# Editing a nanobody against an antitoxin domain

The target is an antitoxin SocA-like Panacea domain-containing protein from Thermoprotei.

Target sequence: MRDPCVVWFIAYKLNPNVSLNRLEDRLLLQKIGYMVQEILGYNLGYKFSWYSYGPYSRTLSRDLHAYETACIARGNMLDDRSLSQLVDRFTSIYVKAQSLCKDEPMARTLEIIASIHMLAKNTYPPSTDPVADLLRIKPYIRRTCAEEIERMLIEEGIIDRLGSDQVK

Starting nanobody, numbered sequentially along the chain: QVQLQESGGGLVQPGGSLRLSCAASGSINDNYSSGWYRQAPGKQRELVAAIGSDGFTGYADSVKGRFTISRDNAKNTVYLQMNSLKPEDTAVYYCTAYDRRIKTLYWGQGTQVTVSS

Modelled complex:
């Protein structure tokens, strides 16, 4: 069962001005969905693929549009306690990454987290150097941010670095 | 300053059909998202169908294949075609609309649907 309202709920908590009118916000919603499902292990029912802007689900995009009103209405009726632990776990990862990548906006930090995770775990074959692959595709990303975020993801046990056998 | 007016409810026999309409008046733009909720006596309000500003639709499992949501942008009206109606569909049906530009959620007053032999 697909659950787009969890994505809307987290996005609204982080930025109550999130809007489908802005491309940046549509991409932000995708990264939130990826992290909730693939990093936090909360089954939203979506499949993510690598597109021009990193991890993306067309089905999630359609559901975010279709259920926008319903998710906003549901947020007014939901017991927020059922989702508060998920928000706390999401925020913990984001805050750690943001401290390593100062001066970057939230959308860029989430983009880096989601992209590194997908390159490391959800591509075939897995990337042997996710930071290098990410920077080749998106040279505007600061190398030190990507490296520090990758290190944090490894330290948190979120990704396994197969490159430990490969890195000198 | 948007008002939603539902119409089309009524009494119908099991297996019958009804078409609900939700007309939006006032300053809502052409690409609003909308949906239908229902509330039976003694039960919580539940989502029935949703339609995004881009036209993608979603349905509750209990109505999939029987109900169809659609929109006529020229009339600022959203419809719910309800086929193969069952006594379990008896409820007050409410439409919603969300104007993304001003971040405002509107509700209609509700229309009664009764499915009974």
């Amino acid at each position: 069962m697909r659950d787009p309202c969890v994505v809307w709920f987290i996005a609204y908590k982080l930025n109550p001005n999130v809007s489908l009118n802005r491309l940046e916000d549509r991409l932000l919603l995708q990264k939130i969905g990826y992290m909730v499902q693939e990093i936090l292990g909360y089954n939203l029912g979506y499949k993510f693929s690598w597109y021009s802007y990193g991890p993306y689900s067309r089905t999630l995009s359609r559901d975010l549009h279709a259920y926008e009103t319903a998710c906003i209405a549901r947020g007014n009726m939901l017991d927020d306690r059922s989702l508060s632990q998920l928000v706390d776990r999401f925020t913990s990862i984001y805050v750690k990454a943001q401290s390593l990548c100062k001066d970057e906006p939230m959308a860029r930090t989430l983009e880096i987290i989601a992209s590194i995770h997908m390159l490391a775990k959800n591509t075939y074959p897995p990337s042997t150097d996710p930071v290098a692959d990410l920077l080749r595709i998106k040279p505007y990303i600061r190398r030190t941010c990507a490296e520090e975020i990758e290190r944090m993801l490894i330290e948190e046990g979120i990704i396994d670095r197969l490159g430990s056998d490969q890195v000198k | 300053q948007v008002q939603l007016q539902e119409s089309g409810g009524g009494l119908v026999q099991p297996g019958g059909s009804l078409r609900l309409s939700c007309a939006a008046s006032g300053s809502i733009n052409d690409n609003y998202s909308s949906g239908w909720y229902r509330q039976a006596p003694g039960k919580q309000r539940e989502l029935v169908a949703a339609i995004g500003s881009d036209g993608f639709t979603g349905y509750a499992d209990s109505v999939k294949g029987r109900f169809t949501i659609s929109r006529d942008n020229a009339k600022n009206t959203v419809y719910l075609q309800m086929n193969s109606l069952k006594p379990e569909d008896t409820a007050v049906y409410y439409c919603t609309a969300y104007d993304r530009r001003i971040k405002t959620l509107y509700w209609g007053q509700g229309t009664q649907v009764t499915v009974s032999s």

Every structure and outcome here is computed, with nothing measured in a lab.

1. Does predicted binding get better or worse with histidine in place of the nanobody's Ser33? Far worse. In the parent, the best design so far, this CDR1 serine hydrogen-bonds to the target's helical Glu68 and Thr69, and its backbone also bonds to Thr69. The variant finds no convincing placement, perhaps because a ring cannot fit where the small hydroxyl sits.

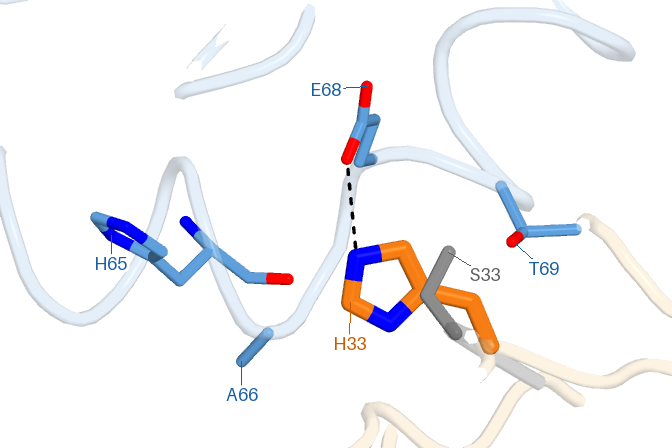
Histidine replacing Ser33 near the target's Glu68 and Thr69, with the old side chain gray, the new one orange and target residues blue. Each close-up shows one of several predicted models, with close polar atoms joined by dashes; the text goes by what most predictions agree on, which may be fewer bonds.

2. Does leucine in place of Asp54, in CDR2, strengthen or weaken the modelled complex? It strengthens it. Both side chains rest against the target's His65, and the nanobody's Phe56 gains contact with the target's Ala66. Leucine may cover the histidine ring better than a water-loving carboxylate does. This variant becomes the parent.

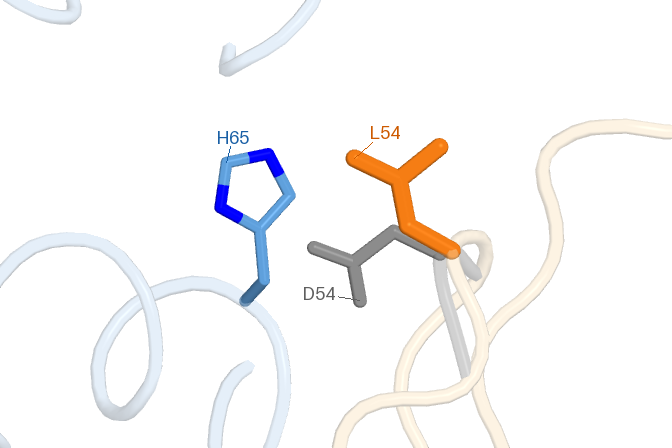
Leucine replacing Asp54 beside the target's His65.

3. Is phenylalanine in place of both Gly52 and Gly58 a predicted upgrade? No, a steep downgrade. These CDR2 glycines only graze the target, Gly52 at His65 and Ala66, and Gly58 at Ala66 and Tyr67. The variant cannot be placed reliably. Light contact need not mean spare room, and either ring could be crowding the helix.

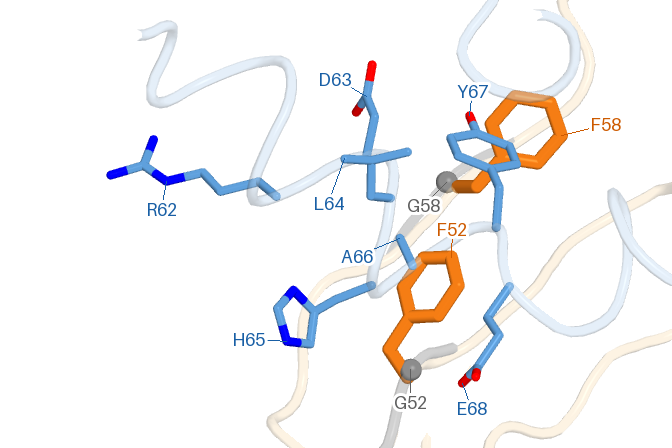
Phenylalanines replacing Gly52 and Gly58, laid onto the parent's pose near the target's His65, Ala66 and Tyr67.

4. With phenylalanine in place of Ser33 and threonine in place of Gly58, is the nanobody expected to bind more tightly than the parent? No, far less tightly. No dependable pose emerges. Phenylalanine cannot supply serine's side-chain hydrogen bonding, while threonine adds a branch near the target's Ala66 and Tyr67. Either could be responsible.

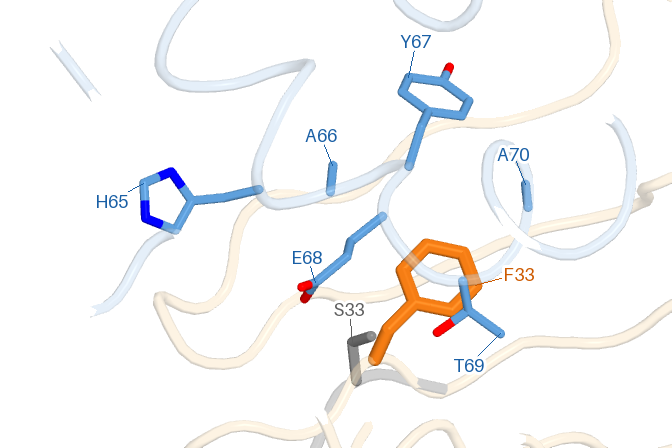
Phenylalanine replacing Ser33, overlaid on the parent's pose by the target's Glu68 and Thr69.

5. Does arginine in place of Lys103, in CDR3, improve predicted binding? No, it's roughly neutral. Lysine lies against Asn17 in a target loop and hydrogen-bonds to the backbone of neighbouring Pro16. Arginine keeps the Asn17 contact but loses the bond, which apparently matters little. The parent keeps lysine.

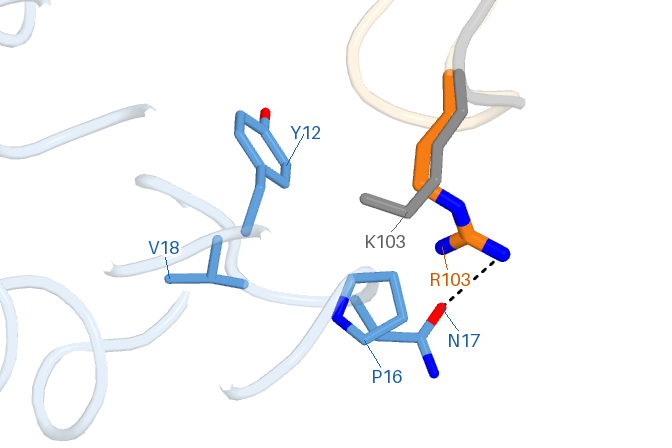
Arginine replacing Lys103 near the target's Pro16 and Asn17.

6. How does asparagine in place of Ser33 stack up against the parent on computed binding? Far behind it. Asparagine can form hydrogen bonds, yet the variant has no trustworthy pose. Polarity alone seems insufficient beside the target's Glu68 and Thr69, where serine's size and reach probably count too.

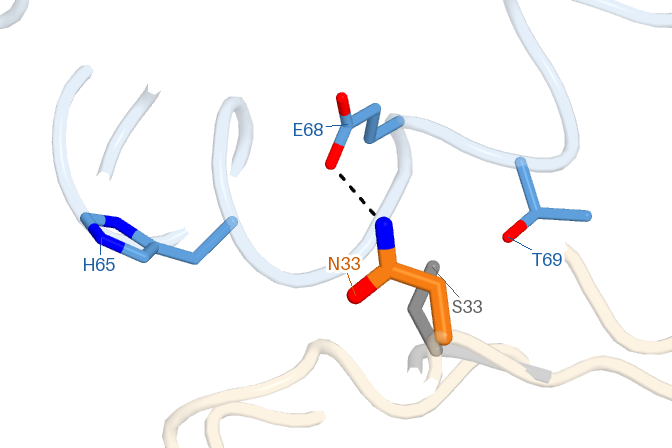
Asparagine replacing Ser33 near the target's His65, Glu68 and Thr69.

7. Is binding likely to get better or worse with leucine in place of Arg100? Much worse, most likely. This CDR3 arginine links two parts of the target, touching Leu20 and hydrogen-bonding to Asn21 in a loop while forming a salt bridge with Glu68 on the helix. Leucine can make neither polar interaction, which may explain why the variant settles nowhere convincingly.

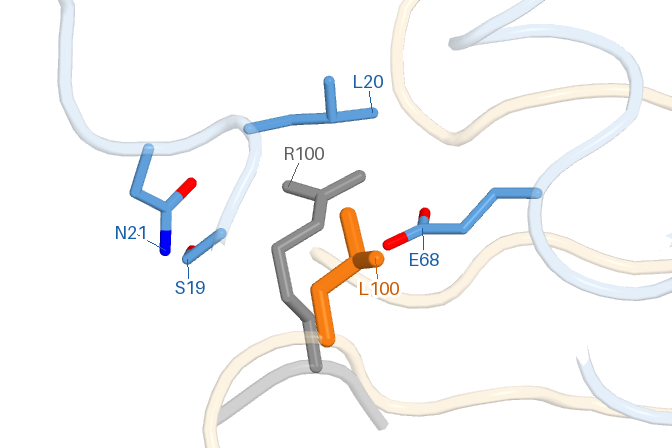
Leucine replacing Arg100, laid onto the parent's pose near the target's Leu20, Asn21 and Glu68.

8. Does valine in place of Arg100 strengthen or weaken the predicted complex? It weakens it greatly, leaving the pose uncertain. Valine is shorter than leucine and just as unable to bond with the target's Asn21 or Glu68. Together, the two trials suggest that this position needs reach and polar chemistry, probably including the positive charge.

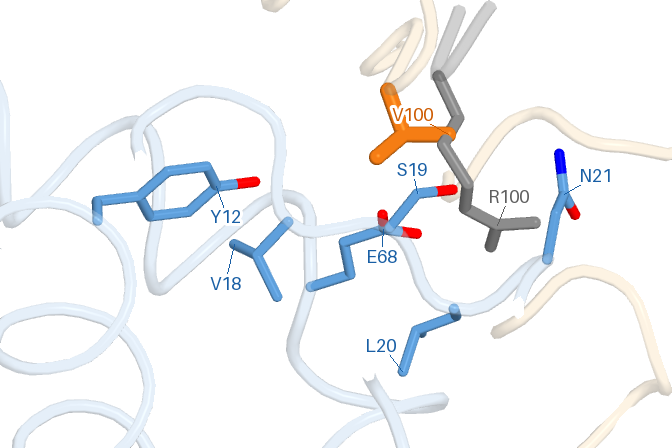
Valine replacing Arg100, overlaid on the parent's pose near the target's Leu20, Asn21 and Glu68.

9. Is proline in place of Gly58 an upgrade in the predictions? No, a large downgrade, with no reliable pose. Glycine's faint contact with the target's Ala66 and Tyr67 explains little. Proline adds bulk and restricts the backbone, so it might disturb the adjacent Tyr59, whose backbone hydrogen-bonds to the target's Tyr67.

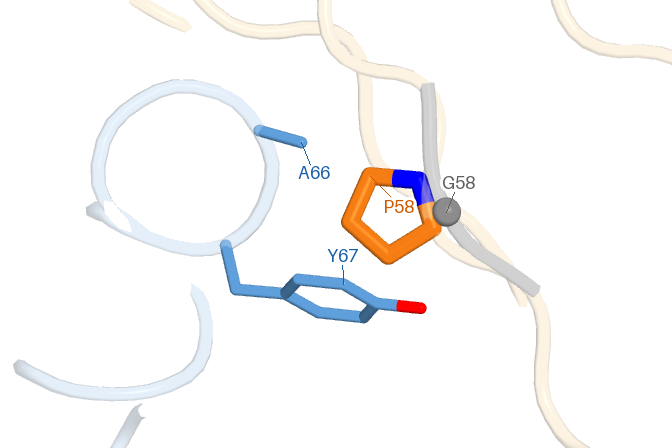
Proline replacing Gly58, laid onto the parent's pose beside the target's Ala66 and Tyr67.

10. With alanine in place of Ser33 and tyrosine in place of Leu54, is predicted binding tighter than the parent's? No, far looser, and the pose is unresolved. Alanine is small but lacks the hydroxyl that serine offers the target's Glu68 and Thr69. Tyrosine brings a larger group to the target's His65. The missing hydroxyl is a plausible cause, but this trial cannot separate the edits.

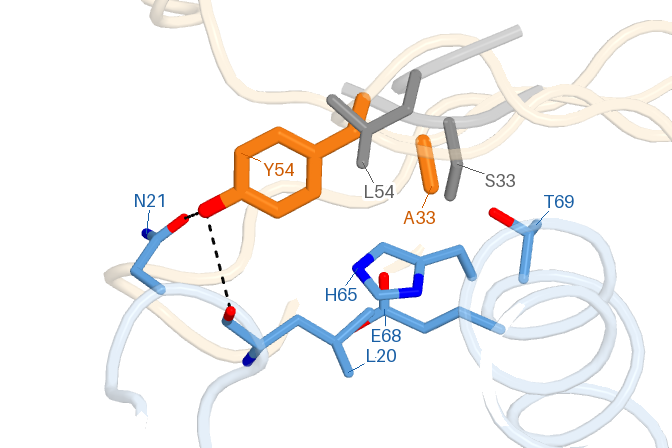
Alanine replacing Ser33 and tyrosine replacing Leu54, with the target's His65, Glu68 and Thr69.

11. Do histidine in place of Ser34 and isoleucine in place of Gly52 improve modelled binding? No, they make it much worse. In the parent, Ser34 brushes the target's Thr69, and Gly52 skims His65 and Ala66. No credible pose remains. Both edits enlarge small residues near the helix, so crowding is possible at either site.

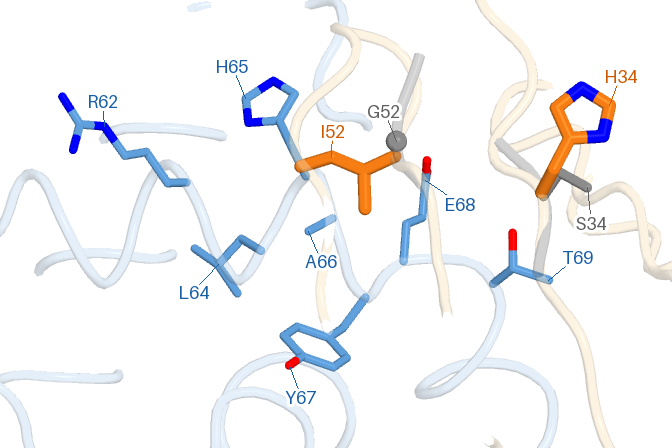
Histidine replacing Ser34 and isoleucine replacing Gly52, overlaid on the parent's pose near the target's His65, Ala66 and Thr69.

12. How does a variant with valine in place of Ile51 and lysine in place of Tyr98 compare with the parent on predicted binding? It falls far behind, without a dependable pose. Ile51 in CDR2 hardly meets the target's Ala66, whereas Tyr98 in CDR3 lies across Glu68, Thr69 and Ile72. Losing that broad ring is the likelier cause, though neither edit is tested alone.

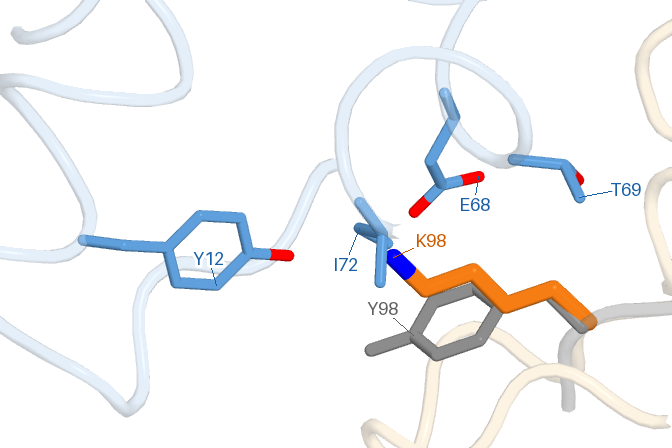
Lysine replacing Tyr98, laid onto the parent's pose near the target's Glu68, Thr69 and Ile72.

13. Does computed binding get better or worse with alanine in place of Ser34 and glutamate in place of Phe56? Better. Where Ser34 only grazes the target's Thr69, Ala34 hydrogen-bonds to it through the backbone, and Ser33 now also nestles against the target's Glu68. Glu56 keeps phenylalanine's contacts with the target's Arg62, His65 and Ala66. Its negative charge may suit Arg62, although no salt bridge appears. The credit belongs to the pair, and both edits pass into the new parent.

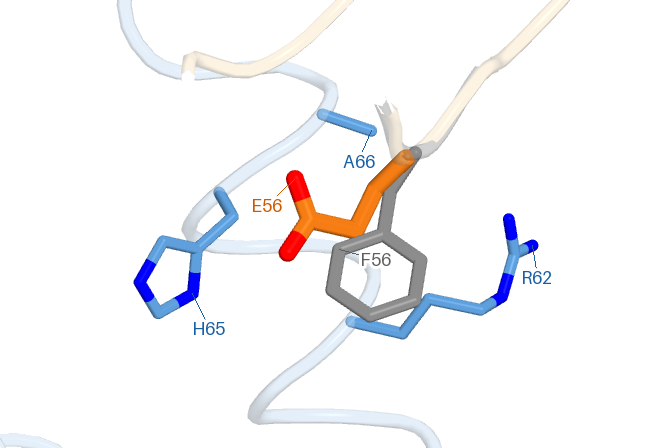
Glutamate replacing Phe56 beside the target's Arg62, His65 and Ala66.

14. Do glutamine in place of Ser33 and arginine in place of Tyr98 strengthen or weaken the modelled complex? They weaken it sharply, and no firm pose survives. Both original residues engage the target's Glu68 and Thr69, and in this parent Tyr98 also touches Ile72 and hydrogen-bonds to the target's Tyr12. Long, flexible side chains probably imitate a compact hydroxyl and a flat ring poorly, but the blame cannot be divided.

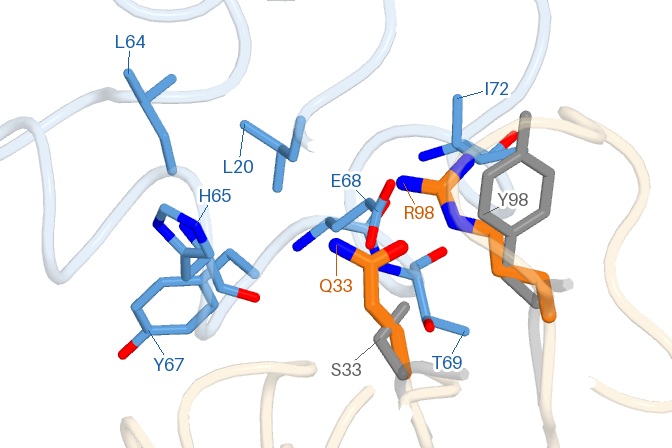
Glutamine replacing Ser33 and arginine replacing Tyr98, overlaid on the parent's pose near the target's Glu68, Thr69 and Ile72.

15. Are serine in place of Gly35 and glycine in place of Tyr59 a predicted upgrade? Yes, an upgrade. Gly35 in CDR1 has no consistent contact, while Ser35 lightly touches the target's Thr69 and Ala70. In CDR2, Gly59 retains the hydrogen bond to the target's Tyr67, since that bond uses the nanobody's backbone and needs no ring. These small contact changes do not clearly explain the gain. Both edits are kept.

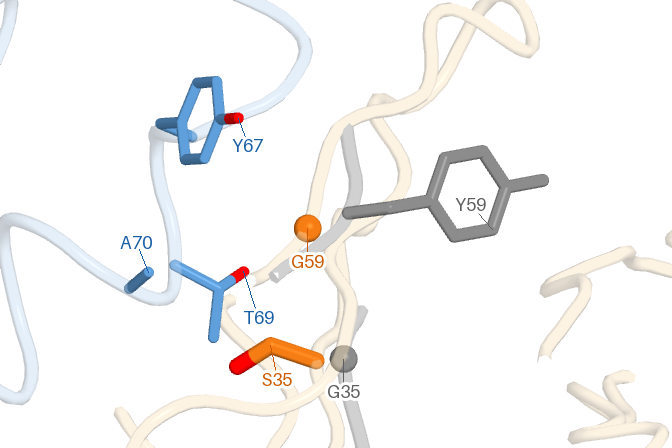
Serine replacing Gly35 and glycine replacing Tyr59, near the target's Tyr67, Thr69 and Ala70.

The best design combines Ala34, Ser35, Leu54, Glu56 and Gly59. Its predicted binding is far better than the starting nanobody's, with moderate confidence in the modelled interface.

Final sequence: QVQLQESGGGLVQPGGSLRLSCAASGSINDNYSASWYRQAPGKQRELVAAIGSLGETGGADSVKGRFTISRDNAKNTVYLQMNSLKPEDTAVYYCTAYDRRIKTLYWGQGTQVTVSS

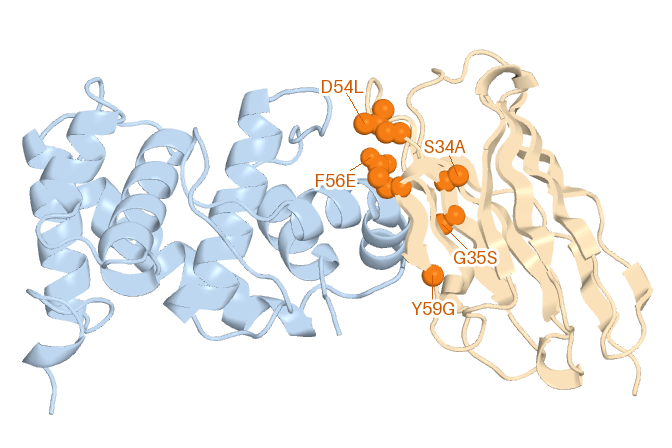
The final complex, with the target pale blue, the nanobody pale orange and side chains that differ from the start as orange spheres.

What does this target want from a binder? The predictions favor a close fit to its helix around Glu68 and Thr69. On the nanobody, that means a small hydroxyl at 33, a long, positive arginine at 100 reaching the target's Asn21 and Glu68, and probably an aromatic tyrosine at 98. Backbone hydrogen bonds at 34 and 59 need no large side chain. Leucine is preferred to aspartate at 54, while 56 accepts glutamate and 103 takes lysine or arginine. The framework's Tyr37 and Leu47, along with Ala50, meet the target around Tyr67 and Ala70, but go untested.

The predictions argue against replacing Ser33, making position 100 hydrophobic or putting proline at 58. Extra bulk at 34, 52 and 58 also looks risky, though most of that evidence comes from paired edits.